Side-chain edits in a minibinder for a 3-keto-disaccharide hydrolase domain

A tryptophan, followed directly by a proline, sits in a helix with charged residues nearby. It marks the site considered here on the target, a 3-keto-disaccharide hydrolase domain-containing protein from Bacteroidota. The binder is a helical design of 64 residues.

Target sequence: MKNRPFVKYIALNFFLFSCFTVHAQTVIEPDLAKLFKSGSIKTYNRTATLTESGERKNVIHLDEKPDSGVAWLDGVAFSEGTIEFDLKGRNVMQKSFVGFAFHGHDDKTYDAVYFRPFNFKSTDTERKNHSVQYISLPANDWPKLRKEYPNQYEKPVNPVPEPDEWFHVKIVIEEKEVKVFVEHSDKPSLVVQQLSNQGNGKVGFWVGDQASGDFADLKIRKK

Starting binder sequence: MLSKEILEEMKEMVLRLYREVGARTGSYAFFLKEFIKKANEILKENGEEPISDEEAEKIFKRAT

Structure prediction before any mutation:
């Protein structure tokens, strides 16, 4: 009599049918002061300092240097989900390229979204269109994207933040789609498909050539 | 002062410099120096007087 094998297969099948996994999002609010003090902010081509800005405490400041720089958050890996933080640049032409790197594999291989605050309120429409930018290094930097795909990987920002004040940034990354929101808007300022094949990696605060930047209040929702 | 056509040619050349060299492989000073040289070549070919380094840098910054 083969009742044992039949019951075993039915029980296995019921377990397989009941193997529905509910995926809960993981919310992380990295304590930037703690990460800094423990040496867990690993910089490339920048010096990070822990400072204050007005009443805002626990600000990560990246100093001004030639070429881009990144402050990687050691032990924080990211694939899909939502990244939120507050950001402050400068209203100084060509000295304020500030944003966030993600899916990083090394100091020169990552995707990033960054802003040019000195363009936010420009009366020159062409300059205003260069306000928020996506790049995927090393293969897809801003000069290539601007030439080959005009106005596709860079856009004006809406609503328009003050160029030398704090503003809120939200980056939503799902299924290789990157959406960028500013000032808690419910409409994205930029929507792109990722150009890299990378689906996970390091995250960090990013500054461009000759730029400094201030960063605070990071929150990450992992899918 | 400078024609629309010349300005567009200069902006296109800035992008070409960055694409051919690689935006992360050269310094701002290197790209600006190369641009100034080529911008004055464009001006000469179009019968225009050279512009100051300051005016050239203004054009360069608008393209980047």
């Amino acid at each position: 009599m083969k009742n044992r094998p039949f019951v075993k297969y039915i029980a296995l099948n019921f377990f397989l049918f009941s193997c529905f996994t509910v995926h809960a999002q993981t919310v992380i609010e990295p304590d930037l002061a703690k990460l800094f003090k423990s040496g867990s902010i690993k910089t490339y081509n920048r010096t990070a300092t822990l400072t204050e800005s007005g009443e805002r405490k626990n600000v990560i400041h990246l100093d001004e240097k030639p070429d881009s720089g990144v402050a990687w958050l050691d032990g924080v890996a990211f694939s899909e989900g939502t990244i939120e933080f507050d950001l402050k640049g400068r209203n100084v032409m060509q000295k304020s390229f500030v944003g966030f790197a993600f899916h990083g594999h090394d100091d020169k291989t990552y995707d990033a979204v960054y802003f040019r605050p000195f363009n936010f309120k420009s009366t020159d429409t062409e300059r205003k269109n260069h306000s928020v930018q996506y790049i995927s290094l090393p293969a897809n930097d801003w000069p290539k994207l601007r030439k080959e795909y005009p106005n596709q990987y860079e856009k004006p920002v809406n609503p328009v933040p003050e160029p030398d004040e704090w503003f809120h940034v939200k980056i939503v990354i799902e299924e290789k789609e990157v959406k960028v929101f500013v000032e808690h808007s419910d409409k994205p300022s930029l929507v792109v498909q990722q150009l890299s094949n990378q689906g996970n990696g390091k995250v960090g605060f990013w500054v461009g050539d000759q730029a400094s930047g201030d960063f605070a209040d990071l929150k990450i929702r992992k899918k | 002062m400078l024609s629309k056509e010349i300005l567009e040619e200069m902006k296109e050349m800035v992008l070409r410099l960055y694409r051919e060299v690689g935006a992360r492989t050269g310094s701002y000073a290197f790209f600006l120096k190369e641009f100034i040289k080529k911008a004055n070549e464009i001006l000469k070919e179009n019968g225009e007087e050279p512009i100051s380094d300051e005016e050239a840098e203004k054009i360069f910054k608008r393209a980047t």

All structures and binding effects described here are computed predictions, not measurements. Each mutant is made from the reference, meaning the best design so far, and compared with it. Edits always refer to the binder, and the starting design is the first reference.

1. What happens with R19→A in helix 1 and R24→M in the loop after it? Prediction: the mutant is a poorer predicted binder. Both edits trade a positive charge for a nonpolar side chain. Neither this mutant nor the starting design can be placed reliably on the target, so contacts cannot explain the difference.

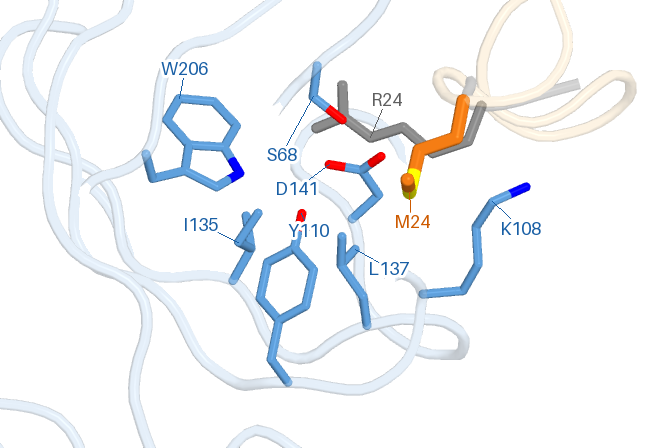
R24→M near target L137, D141 and W206, with the old side chain in gray, the new one in orange and target residues in blue. These views use one predicted model apiece and draw its polar contacts as dashes; the discussion ignores those that don't recur across predictions.

2. How does Y18→H, in helix 1, compare with the starting design? Prediction: it scores below the reference. Histidine offers a smaller, more polar ring than tyrosine, but the binding position remains uncertain, so its partners are unknown.

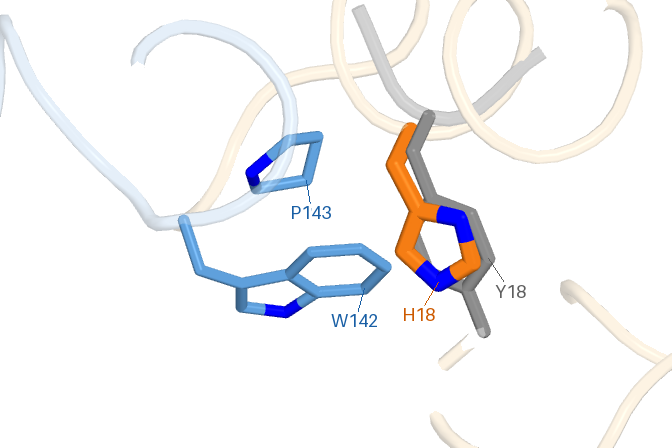
Y18→H with target W142 and P143.

3. What about Y18→W, together with K61→S in helix 3? Prediction: the pair is predicted to be deleterious. One edit enlarges a ring and the other removes a long, positive side chain. With no dependable model of the complex, there are no contacts to account for the result.

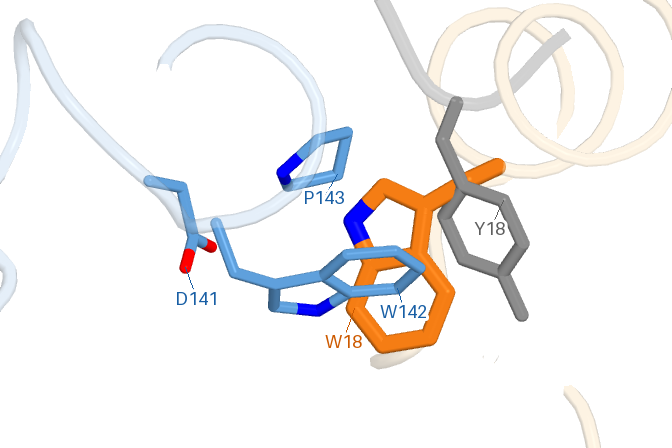
Y18→W with target D141, W142 and P143.

4. What does the loop edit R24→V do alone? Prediction: the mutant is predicted to bind more weakly. Short, branched valine lacks the reach and charge of arginine, although the placement is again too uncertain to tie the loss to a contact. The starting design remains the reference.

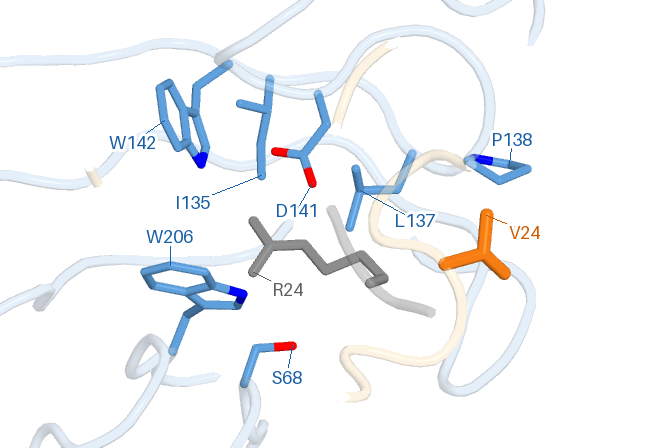
R24→V with target I135, L137, D141 and W206.

5. What follows from A63→Y, near the end of helix 3? Prediction: this is a far better predicted binder, and it becomes the reference. The binder now takes a well-defined position, with Y63 resting against target E126 and its backbone hydrogen bonding to target R146. Alanine has the same backbone groups, so the larger side chain probably helps by supplying surface that seats this end of the helix.

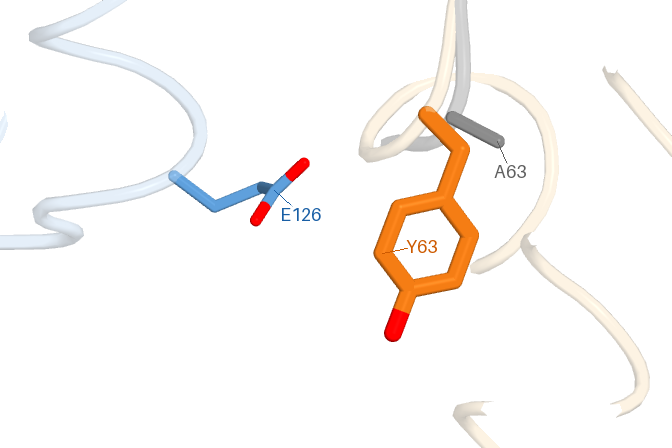
A63→Y with target E126.

6. With Y63 in place, how do R19→D in helix 1 and R62→N in helix 3 fare? Prediction: the mutant scores below the reference. R19 lies against target P143, K144 and K147, whereas D19 reaches only K144. R62 forms a salt bridge with target D124 and touches E126, whereas N62 meets target R127 instead. Binder E12 also loses its salt bridge to target K147, and Y63 its packing against target E126. Shorter side chains seem to loosen both patches, but the edits' shares cannot be separated.

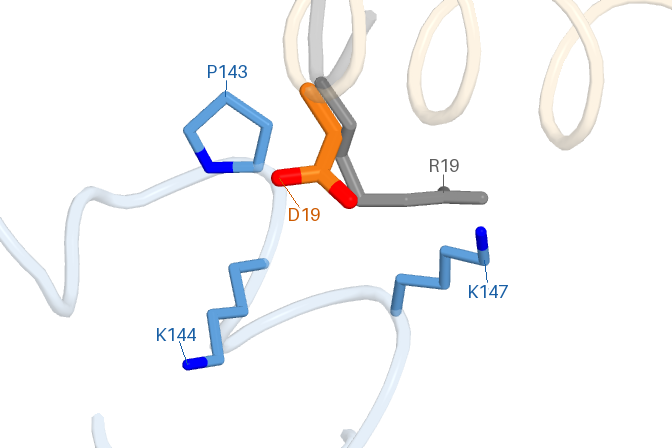
R19→D with target P143, K144 and K147.

7. What if helix 1 takes two hydrophobic edits, K11→L and R19→I? Prediction: they are predicted to destabilize the complex greatly. In the reference, K11 packs and pairs its charge with target E126, while R19 lies along target P143, K144 and K147. The mutant has no reliable placement. Nonpolar side chains may suit these charged surroundings poorly, though either edit could be responsible.

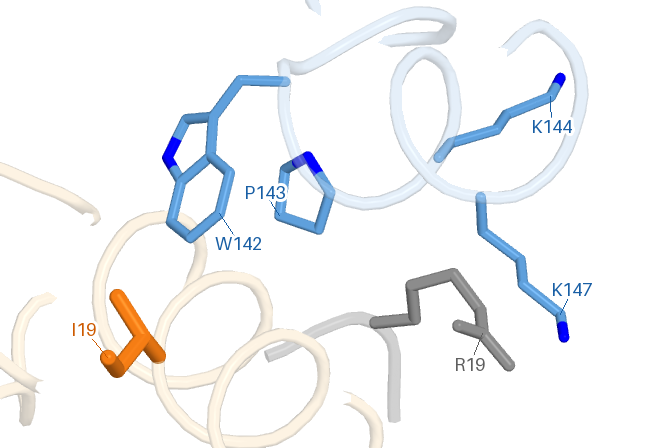
R19→I, overlaid on the reference pose, with target W142, P143, K144 and K147.

8. What if the same helix takes two polar edits, K11→N and R16→D? Prediction: the mutant is predicted to bind far more tightly, and both edits join Y63 in the reference. N11 gives up the salt bridge and only grazes target E126. R16 has no lasting partner on the target, but D16 forms a salt bridge with target K147. Binder R19 also gains one with target E148, while coming close to the like charge of K147. Placing an acid opposite that lysine is a plausible source of the gain, but neither edit is tested alone.

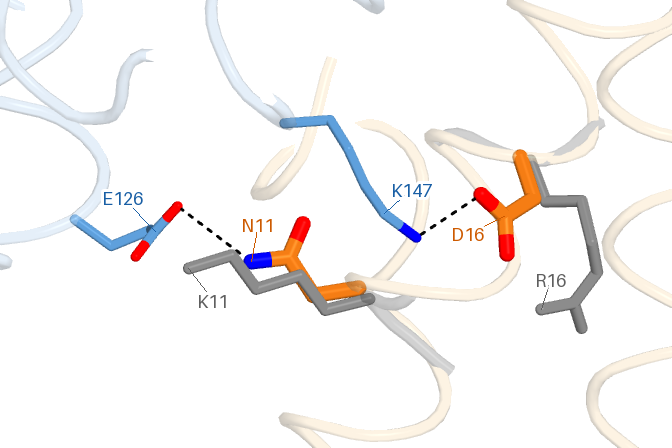
K11→N and R16→D with target E126 and K147.

9. How does this reference respond to Y18→L? Prediction: the mutant is a far poorer predicted binder. Y18 nestles against target W142 and P143, and with leucine there the binder no longer settles into a clear position. Flat aromatic rings often pack well against tryptophan and proline. Since histidine and tryptophan also appear in lower-scoring mutants, the latter with a second edit, the preference may be for tyrosine's particular size and shape.

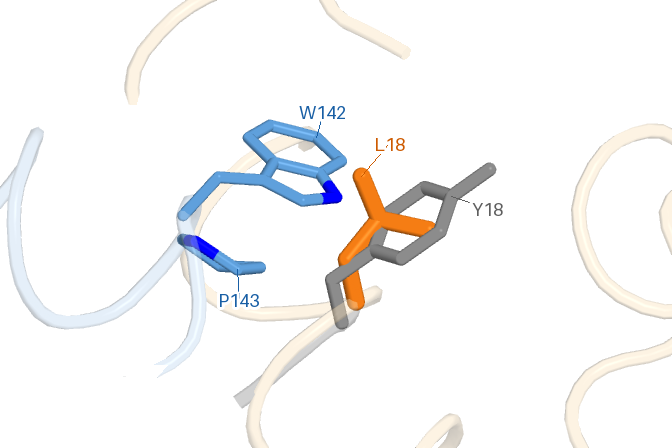
Y18→L, overlaid on the reference pose, with target W142 and P143.

10. What is the effect of R24→S in the loop? Prediction: it is predicted to be strongly deleterious. R24 forms a salt bridge with target D141, while S24 makes only a glancing contact with target D67. A need for a long, positive side chain would explain this, and would fit the earlier methionine and valine mutants too.

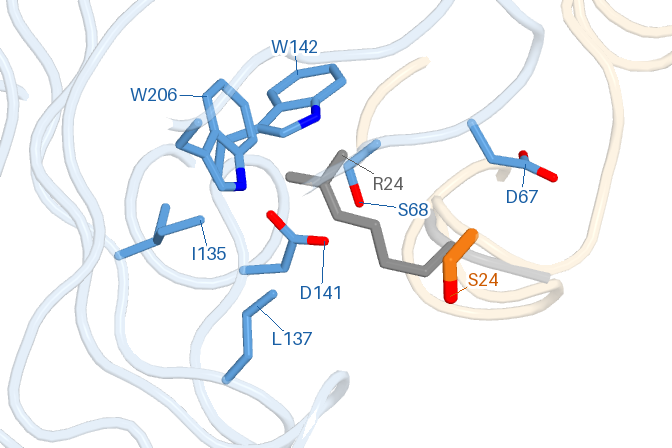
R24→S with target D67, L137, D141 and W206.

11. What comes of A23→D in the loop with Y28→Q in helix 2? Prediction: the mutant scores far below the reference. A23 sits against target P143, but D23 brings its negative charge near target D67, and the salt bridge from R24 to target D141 disappears. Q28 keeps tyrosine's contact with target Q210 and adds hydrogen bonds to target D209 and the backbone of target Q94. Repulsion and the lost salt bridge may outweigh those bonds, though removing the ring could also cost something.

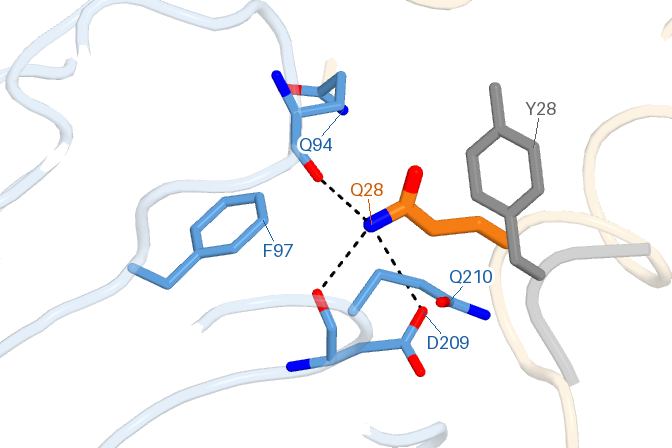
Y28→Q with target Q94, F97, D209 and Q210.

12. What does T64→P do at the binder's C terminus? Prediction: the mutant is predicted to bind far more weakly. T64 hydrogen bonds to target Q94, touches target W142 and bonds through its backbone to target R116. P64 still meets Q94 and W142, but it has no hydroxyl, bonds to Q94 through its backbone and loses R116. Binder Y28 and K61 gain backbone hydrogen bonds, while R19 parts from target E148 and R62 from target E126. The rigid ring probably shifts how the binder sits.

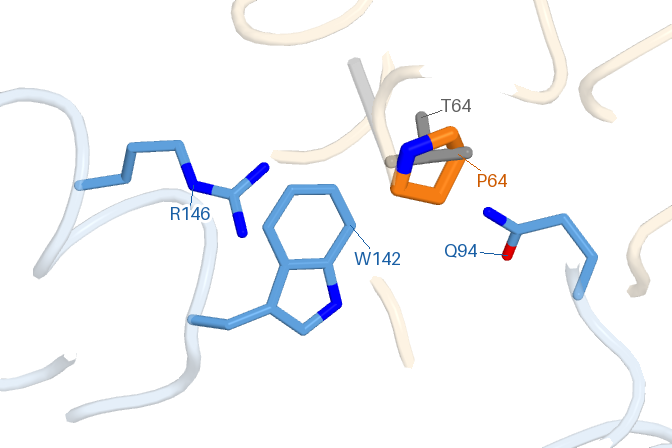
T64→P with target Q94, W142 and R146.

13. Where does E12→S, in helix 1, leave the design? Prediction: it scores above the reference and is carried forward. The salt bridge from E12 to target K147 becomes a hydrogen bond from S12. Binder D16 already pairs with that lysine, so a second acid may be unnecessary, and a small neutral partner may fit more comfortably.

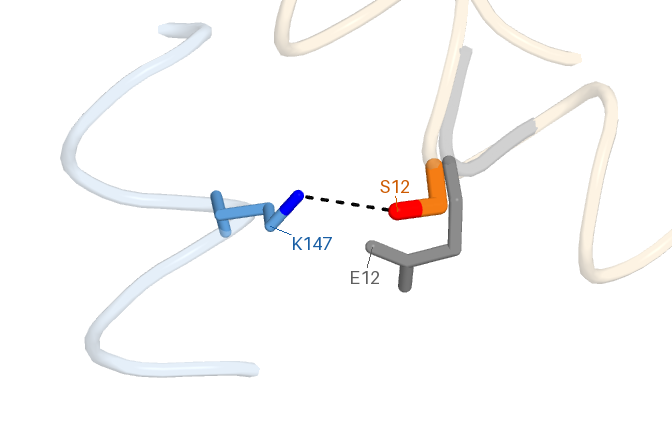
E12→S with target K147.

14. How does T64→R fare on the reference carrying S12? Prediction: it is predicted to destabilize the complex greatly. R64 keeps the links to target Q94, R116 and W142 and adds a salt bridge with target D209. Elsewhere, K61 gains a backbone hydrogen bond to target Q94 and R62 touches target R127, while Y28 loses contact with Q94 and K61 with target M93. These contacts do not readily explain so large a drop, although arginine may simply be too bulky here.

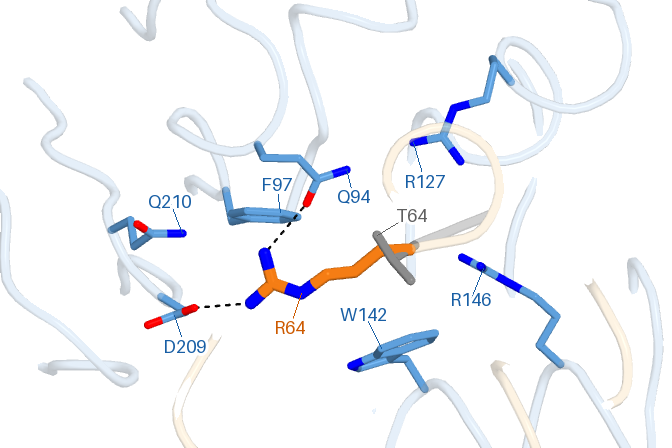
T64→R with target Q94, R127, W142 and D209.

15. What results from L15→E in helix 1 combined with R62→N? Prediction: the mutant is a far poorer predicted binder, and the reference stands. L15 is tucked against target W142, P143, R146 and K147, and R62 pairs with target D124, whereas the mutant cannot be placed with confidence. Putting a charge against the tryptophan and proline is probably costly, even with basic residues nearby. However, R62→N also occurs in mutant 6, so L15→E cannot take the blame alone.

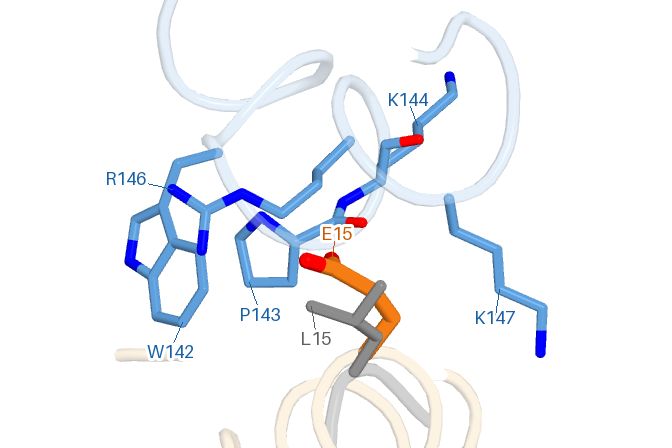
L15→E, overlaid on the reference pose, with target W142, P143, R146 and K147.

The best design of the series is mutant 13, which carries K11→N, E12→S, R16→D and A63→Y. It is a far better predicted binder than the starting design, and its interface is modelled with confidence.

Its sequence: MLSKEILEEMNSMVLDLYREVGARTGSYAFFLKEFIKKANEILKENGEEPISDEEAEKIFKRYT

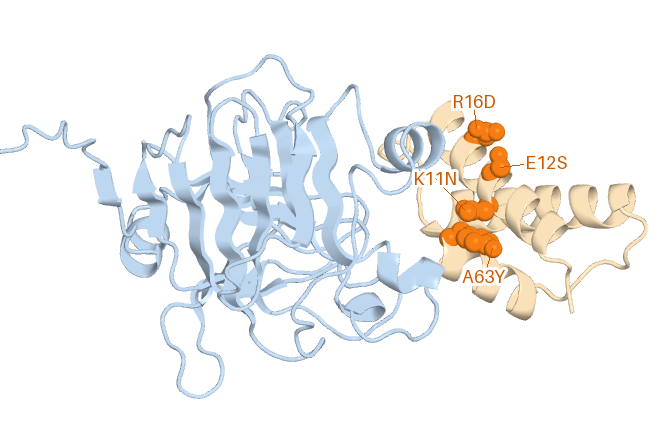
The whole final complex, with the target in pale blue, the binder in pale orange and side chains that differ from the start as orange spheres.

Against this target, the predictions favor covering W142 and P143 with leucine at binder position 15 and tyrosine at 18, with a small alanine at 23 beside the proline. Around that patch they favor matched charges: binder D16 with target K147, R19 with target E148, R24 with target D141 and R62 with target D124. Neutral polar residues suit positions 11 and 12 when D16 is present. Toward the C terminus they favor tyrosine at 63 against target E126 and a compact, hydrogen-bonding threonine at 64, while binder Y28 and K61 rest on the target loop around Q94. The evidence is most direct at positions 12, 18, 24, 63 and 64, where edits are tested singly.

The predictions disfavor replacing Y18, removing the arginines at 19, 24 or 62, placing an acid at 15 or 23, and putting proline or arginine at 64. They also caution against judging an edit by its new hydrogen bonds or salt bridges alone, since a mutant can gain these and still score far lower.